# Side-chain substitutions in a minibinder against Selenomonas 5-formyltetrahydrofolate cyclo-ligase

A protein surface made largely of loops presents backbone groups and charged side chains that are already well served by water. A binder must replace the hydrogen bonds it displaces while covering the nonpolar side chains scattered among them. Such a site on 5-formyltetrahydrofolate cyclo-ligase from Selenomonas was the target of an 83-residue minibinder. All structures and binding outcomes described here were predicted, not measured.

Target sequence: MDGVNKELQAEKKALRSKILAARRELKEAYRQKASQRMIDVFCALPDFKAPKTVLCYASMADEVQLKPLVERFLAAGVTVAMPHVIGKGQMEAVTLASLDNLVEGEYGILTPDLAKGKVVPPEQLDLIIVPGVAFDTRGERLGMGAGFYDAYIAQAVNAKRVALAYSCQLVADVPMEEHDVLVHKIITEQGIYNCLL

Starting binder sequence: MEISPELKQKVQELKQRIRQYGKENGLKVDVSKFSDENYVVVVEILEYAKRKGRNPNPRFQQIMLLFLPPEQKKSFRKQIQKQ

A model of the two together, with the target as the first chain:
Amino acid sequence: MDGVNKELQAEKKALRSKILAARRELKEAYRQKASQRMIDVFCALPDFKAPKTVLCYASMADEVQLKPLVERFLAAGVTVAMPHVIGKGQMEAVTLASLDNLVEGEYGILTPDLAKGKVVPPEQLDLIIVPGVAFDTRGERLGMGAGFYDAYIAQAVNAKRVALAYSCQLVADVPMEEHDVLVHKIITEQGIYNCLL
Amino acid sequence: MEISPELKQKVQELKQRIRQYGKENGLKVDVSKFSDENYVVVVEILEYAKRKGRNPNPRFQQIMLLFLPPEQKKSFRKQIQKQ
């Protein structure tokens, strides 16, 4: 088993490196246009018309830019939460009333201000906009490898999981482990992919 | 949408497996909740795990959550996580 697991981790590492390089090469104008198109497509879907409590993430510069989506949710009265890392292998979802309430956390990653937000139990989430490096149309997701995000979202038993991803992040085969959490739907600037359901 | 006879058989076998699993575990499942086209997706997910040499049971358990009423989801999730 050690040899198989080692090969799997090497495949994941190689895929991460390839896709992160491709994502970094996208021009800023392309990122903004593609991100807005994905958000517009997402918001037009009847499936996600009225979520009550959503877990999003604070986009890094090379990720899909979720700011307009978060602002639409907040303006519509949706409860929006983002990850707050507690320690190795653990996170909470903490609410924010405004993107101005984000503060710098570990490694420069923006996180909700705990003084202004509330912890959301994972079972209260009805929608999760999932981050990831790569996705495939079976709904497999490759993250950064820390594991705390998968462990958390597995507890969100009532939530639909939707990935907004640049088309370069959609691959034929994501190396998978049995306990990795599947995504329900992937939206890229090139189309909608229904993976689960 | 046209589903081959072979794939229809796999869908029916999956539905039977879901019903049996529910019975054995005291779970309220409703296999009529989804279309045959939806079940084709689930068949592929489980077969993909097998083709990659992985145990498909954790995938099957994750999929079972789709068929459970909300009141059973949290306790089922906790139970399979302890295993």

The starting binder met the target through helices 2, 3 and 4 and nearby loops. Each step was made on the running best, initially this design, and compared with it.

## Step 1: asparagine 55 to tyrosine, leucine 66 to tyrosine and arginine 77 to lysine

The predicted result of these three substitutions was a large setback. In the starting binder, the backbone of loop residue Asn55 hydrogen-bonded to target Glu178, and Leu66 in helix 3 lay against target Leu196 and Leu197. Arg77 in helix 4 touched target Ala154 and Val157 and bonded to the Ala154 backbone. The variant could not be placed reliably on the target, and the loss could not be assigned to any one substitution.

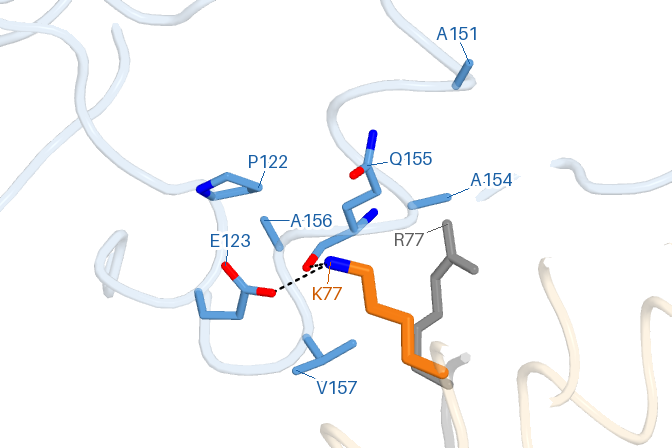
Arginine 77 to lysine near target Glu123, Ala154 and Val157, with the old side chain in gray, the new one in orange and target residues in blue. Dashes in these pictures mark polar contacts in a single prediction; the text follows the consensus of the predictions, so the two can differ.

## Step 2: valine 41 to phenylalanine

Introduced into the running best, this substitution was predicted to loosen binding severely. Val41, in binder helix 2, had only grazed target Cys195, and with phenylalanine no dependable binding arrangement emerged. A rigid aromatic ring may have needed more room than this position offered.

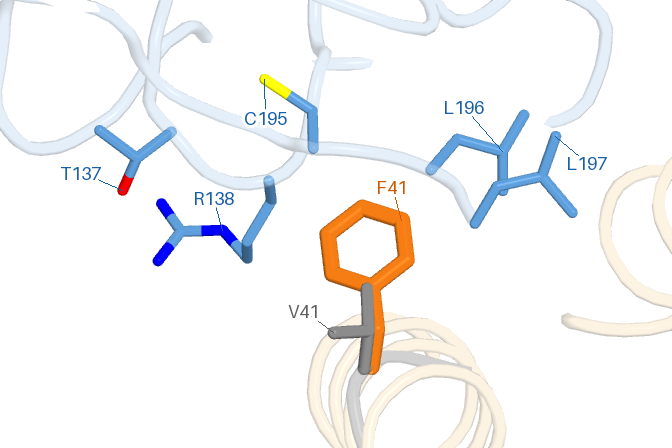
Valine 41 to phenylalanine, overlaid on the earlier design's pose near target Arg138, Cys195 and Leu197.

## Step 3: arginine 59 to tryptophan

The binder carrying tryptophan 59 fell far short of the running best in predicted binding. From helix 3, Arg59 had formed a salt bridge with target Glu140, hydrogen-bonded to the backbone of target Glu178 and Asp180, and rested against target Leu182. Tryptophan has no charge and only one side-chain hydrogen-bond donor, which may explain why the complex became ill-defined.

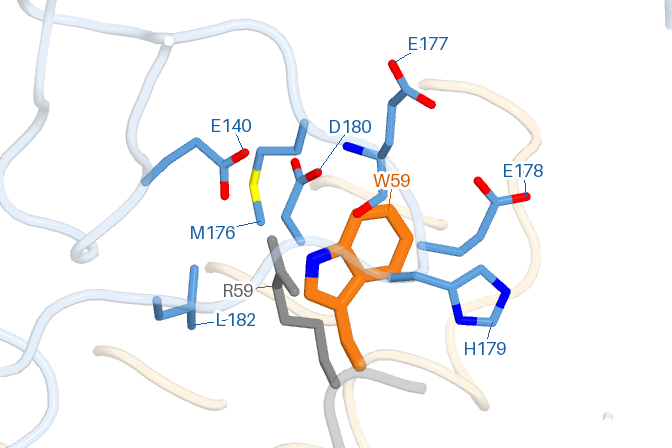
Arginine 59 to tryptophan beside target Glu140, Glu178, Asp180 and Leu182.

## Step 4: arginine 59 to valine

With valine at position 59, modelled binding appeared greatly diminished, and the binder's placement became uncertain. A short, branched hydrocarbon can neither pair with target Glu140 nor donate hydrogen bonds to the target backbone. Any nonpolar contact it offered to target Leu182 was presumably too little to compensate.

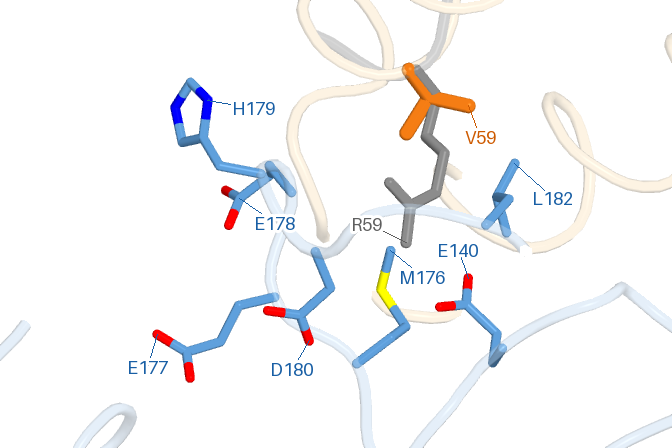
Arginine 59 to valine, superimposed on the earlier design's pose with target Glu140, Asp180 and Leu182.

## Step 5: glutamine 62 to valine

In summary, the prediction for valine 62 was a major setback. Gln62, one turn along binder helix 3 from Arg59, had hydrogen-bonded to the backbone of target Asp180 and Leu182 while lying against Leu182. The variant gave no trustworthy complex. Valine lacks both the reach and the amide of glutamine, so it probably left those backbone groups without a partner.

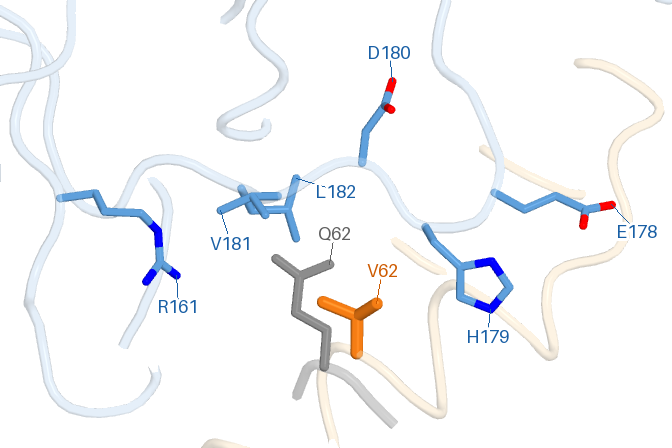
Glutamine 62 to valine next to target Asp180, Val181 and Leu182.

## Step 6: arginine 59 to asparagine

Built into the running best, asparagine 59 sharply weakened predicted binding, leaving no well-supported orientation. Asparagine can donate hydrogen bonds, but it is neutral and much shorter than arginine. Polarity alone therefore seemed insufficient to link target Glu140 with the backbone of the nearby target loop.

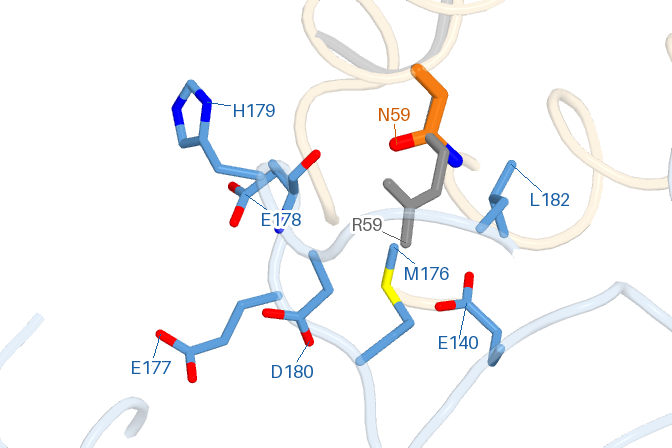
Arginine 59 to asparagine, laid onto the earlier design's pose near target Glu140, Glu178 and Asp180.

## Step 7: arginine 59 to glutamate

The glutamate 59 variant greatly underperformed the running best in computed binding, and its position on the target was unresolved. In the original arrangement, its carboxylate would have faced target Glu140 and a loop bearing Glu177, Glu178 and Asp180. Charge repulsion plausibly added to the loss of arginine's hydrogen bonds.

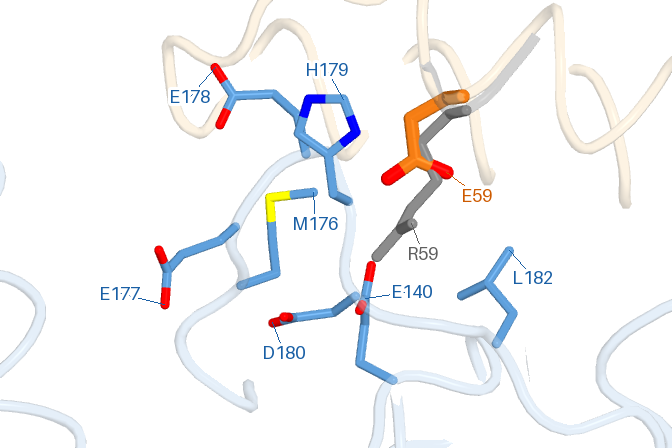
Arginine 59 to glutamate, overlaid on the earlier design's pose among target Glu140, Glu177, Glu178 and Asp180.

## Step 8: glutamate 44 to aspartate

In the presence of aspartate 44, predicted binding appeared enhanced. Glu44, in binder helix 2, had leaned against target Arg138, whereas Asp44 formed a salt bridge with it. Removing one methylene kept the charge and probably positioned the carboxylate better. The gain came even though binder Tyr48 lost its hydrogen bond to Arg138 and the like-charged binder Arg51 now lay close to that arginine. Asp44 was carried forward.

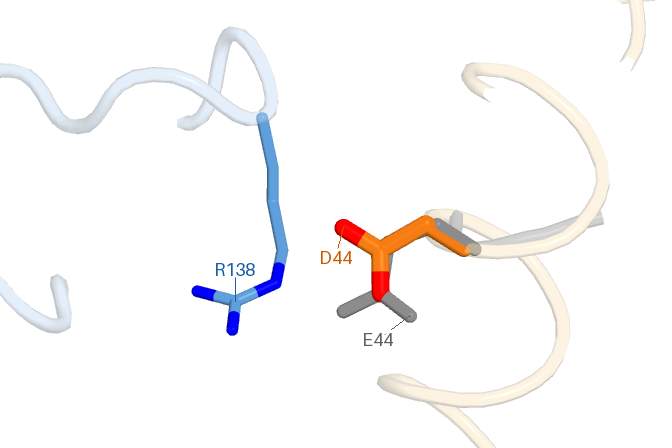
Glutamate 44 to aspartate opposite target Arg138.

## Step 9: valine 42 to serine, arginine 59 to lysine and phenylalanine 67 to aspartate

Taken together, these substitutions were a severe setback in predicted binding, with no reliable complex to inspect. Binder Val42 in helix 2 and Phe67 in helix 3 had made no consistent target contact, so polar replacements may have disturbed the binder's own packing. Lysine kept the charge that paired with target Glu140 but lacked the broad guanidinium group suited to bonding the backbone of target Glu177 and Asp180. Its individual effect was not isolated.

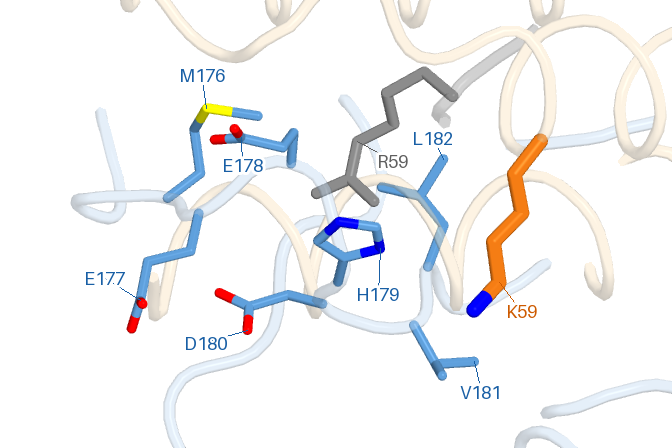
Arginine 59 to lysine, superimposed on the earlier design's pose beside target Glu177, Asp180 and Leu182.

## Step 10: valine 41 to leucine

Engineered into the running best, leucine 41 was predicted to tighten binding and was retained. Val41 had by now rested against target Cys195, while Leu41 brushed lightly along target Asn194, Cys195 and Leu196. Such faint contacts did not clearly explain the gain. A flexible aliphatic chain may have added reach where the phenylalanine ring had been too bulky.

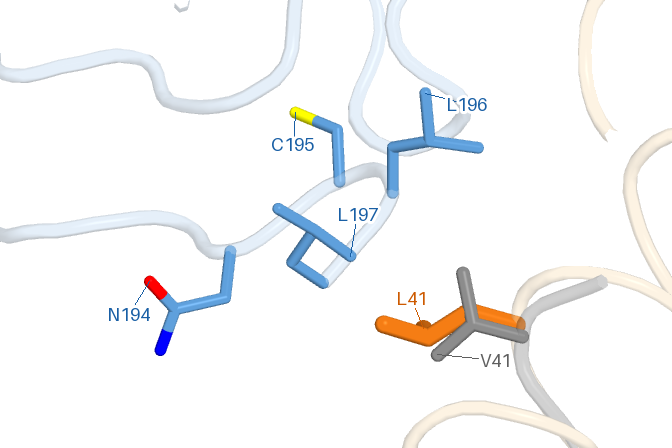
Valine 41 to leucine alongside target Asn194, Cys195 and Leu196.

## Step 11: leucine 41 to threonine, tyrosine 48 to aspartate and arginine 59 to asparagine

The binder bearing all three substitutions ranked far below the running best in predicted binding and had no convincing placement. Tyr48, in binder helix 2, had contacted target Arg138, Glu140, Asp173 and Met176 and hydrogen-bonded to the backbone of target Val174. Its ring was removed along with the Leu41 and Arg59 side chains. Because asparagine 59 had been very damaging alone, this step revealed little about the other two changes.

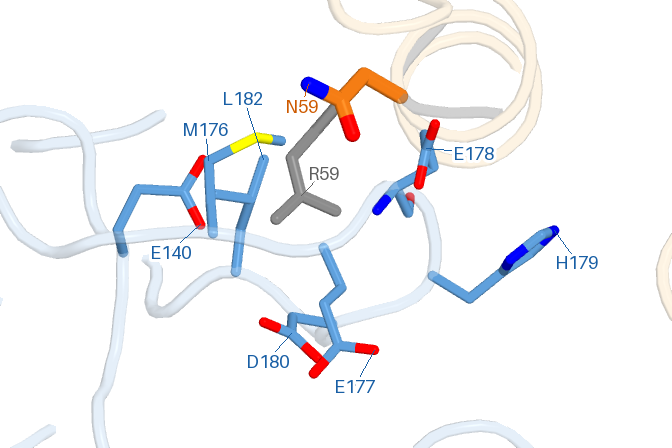
Arginine 59 to asparagine, placed on the earlier design's pose near target Glu140, Met176 and Asp180.

## Step 12: arginine 59 to methionine

With methionine at position 59, computed binding appeared much reduced, and no clear bound geometry was obtained. Methionine is long and flexible and might have mimicked arginine's packing against target Met176 and Leu182. The result suggested that the position also depended on the charged, hydrogen-bonding tip.

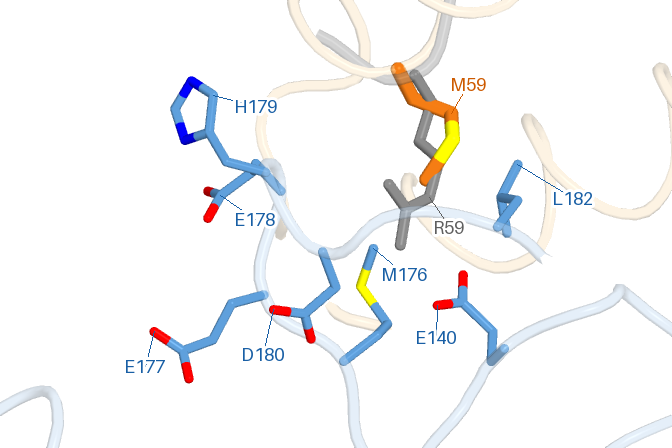
Arginine 59 to methionine, overlaid on the earlier design's pose with target Glu140, Met176 and Leu182.

## Step 13: arginine 77 to tyrosine

The predicted outcome for tyrosine 77 was an improvement, and it joined the running best. Arg77, in binder helix 4, had still touched target Ala154 and Val157 but no longer made the backbone hydrogen bond seen at the start. Tyr77 kept both contacts and added target Gln155. A flat ring probably covered this uncharged patch better than a flexible, charged chain.

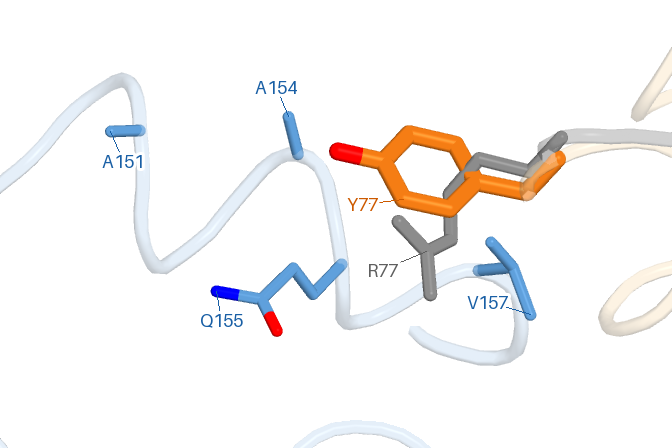
Arginine 77 to tyrosine near target Ala154, Gln155 and Val157.

## Step 14: phenylalanine 34 to tyrosine, leucine 66 to glutamate and lysine 73 to arginine

Introduced together, these substitutions strengthened predicted binding, and all three were carried forward. Binder loop residue Tyr34 lay against target Leu197, as phenylalanine had. In helix 3, Glu66 gave up leucine's contact with target Leu196 but kept Leu197, gaining a salt bridge to target Lys160 and both a hydrogen bond and packing with target His184. In helix 4, Arg73 preserved lysine's contact with target Val157 and added a hydrogen bond to its backbone.

Elsewhere, binder Ile63 met target Leu196, and binder Arg59 bonded to the backbone of target Glu177. Binder Tyr48 exchanged its hydrogen bond to target Val174 for one to Asp173 and lost contact with Glu140, while binder Asp44 lost packing against target Arg138 but kept the salt bridge. The new polar pairings plausibly helped, although no single substitution could be credited.

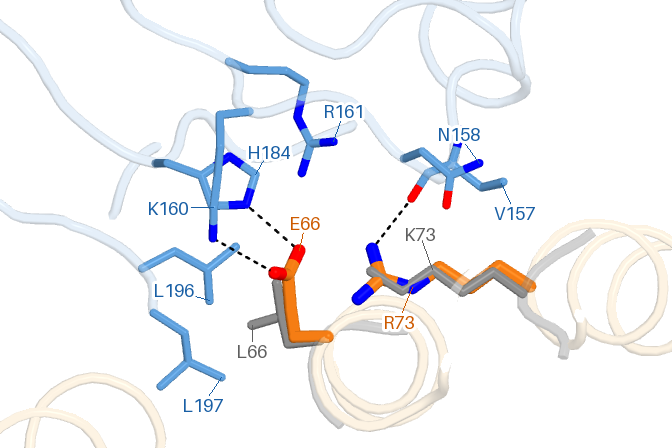
Leucine 66 to glutamate and lysine 73 to arginine with target Val157, Lys160, His184 and Leu197.

## Step 15: asparagine 38 to valine

The binder carrying valine 38 underperformed the running best in modelled binding and was not retained. Both side chains touched target Leu197 from helix 2, but the variant lost the backbone hydrogen bond from binder Asn55 to target Glu178 and the contact of binder Ile63 with target Leu196. These distant losses suggested that the branched side chain had shifted the binder's seating.

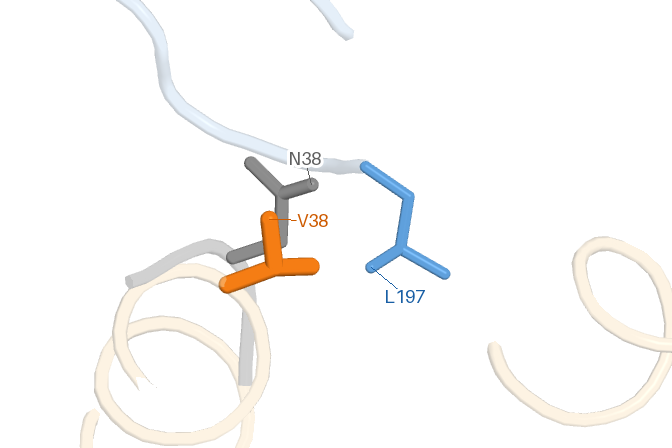
Asparagine 38 to valine beside target Leu197.

## Step 16: tyrosine 48 to phenylalanine

In the presence of phenylalanine 48, predicted binding appeared essentially unaffected, and the running best kept tyrosine. Removing the hydroxyl eliminated the hydrogen bond to target Asp173, but the ring stayed against target Arg138 and also contacted Asp173 and Met176. Binder Ala49 reached Met176 as well. Either the added packing offset the lost bond, or that bond had contributed little.

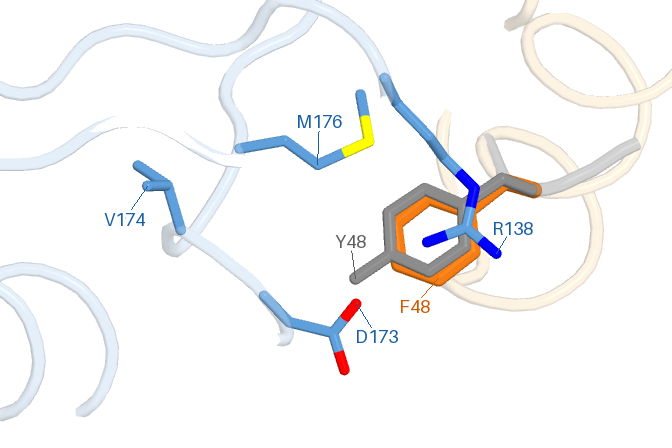
Tyrosine 48 to phenylalanine among target Arg138, Asp173 and Met176.

## Final design and the preferences of the site

The best design overall came from step 14 and differed from the start by Tyr34, Leu41, Asp44, Glu66, Arg73 and Tyr77. Its interface was modelled with confidence, and its predicted binding was far better than that of the starting binder.

Final binder sequence: MEISPELKQKVQELKQRIRQYGKENGLKVDVSKYSDENYVLVVDILEYAKRKGRNPNPRFQQIMLEFLPPEQRKSFYKQIQKQ

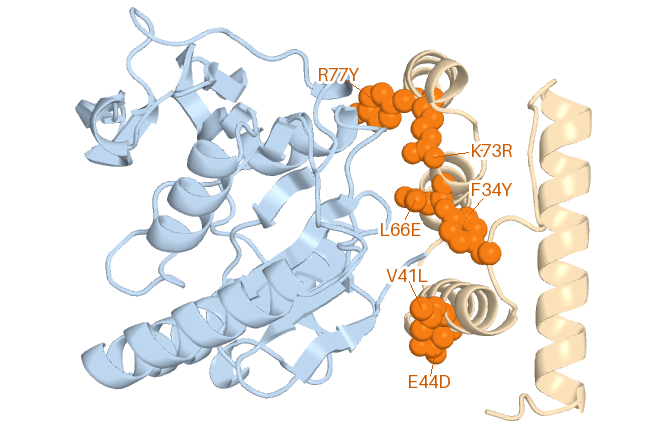
The whole final complex, with the target in pale blue, the binder in pale orange and side chains that differ from the start as orange spheres.

Above all, the predictions favored Arg59 and Gln62 in binder helix 3. These long polar side chains bonded to the target backbone between Glu177 and Leu182, and the arginine also paired with target Glu140. Around them, the favored binder residues were a short acid at 44 facing target Arg138, leucine at 41 near the target's C-terminus, and tyrosine at 77 over target Ala154, Gln155 and Val157. Either tyrosine or phenylalanine served at 48. Tyr34, Glu66 and Arg73 were favored as a set that added polar bonds while keeping contact with target Leu197 and Val157.

The predictions argued against aromatic, aliphatic, short polar or acidic replacements at binder position 59, against valine at 62 or 38, and against phenylalanine at 41. Overall, they favored keeping the hydrogen bonds from helix 3 to the target's loop backbone intact while adjusting side-chain length and shape around them.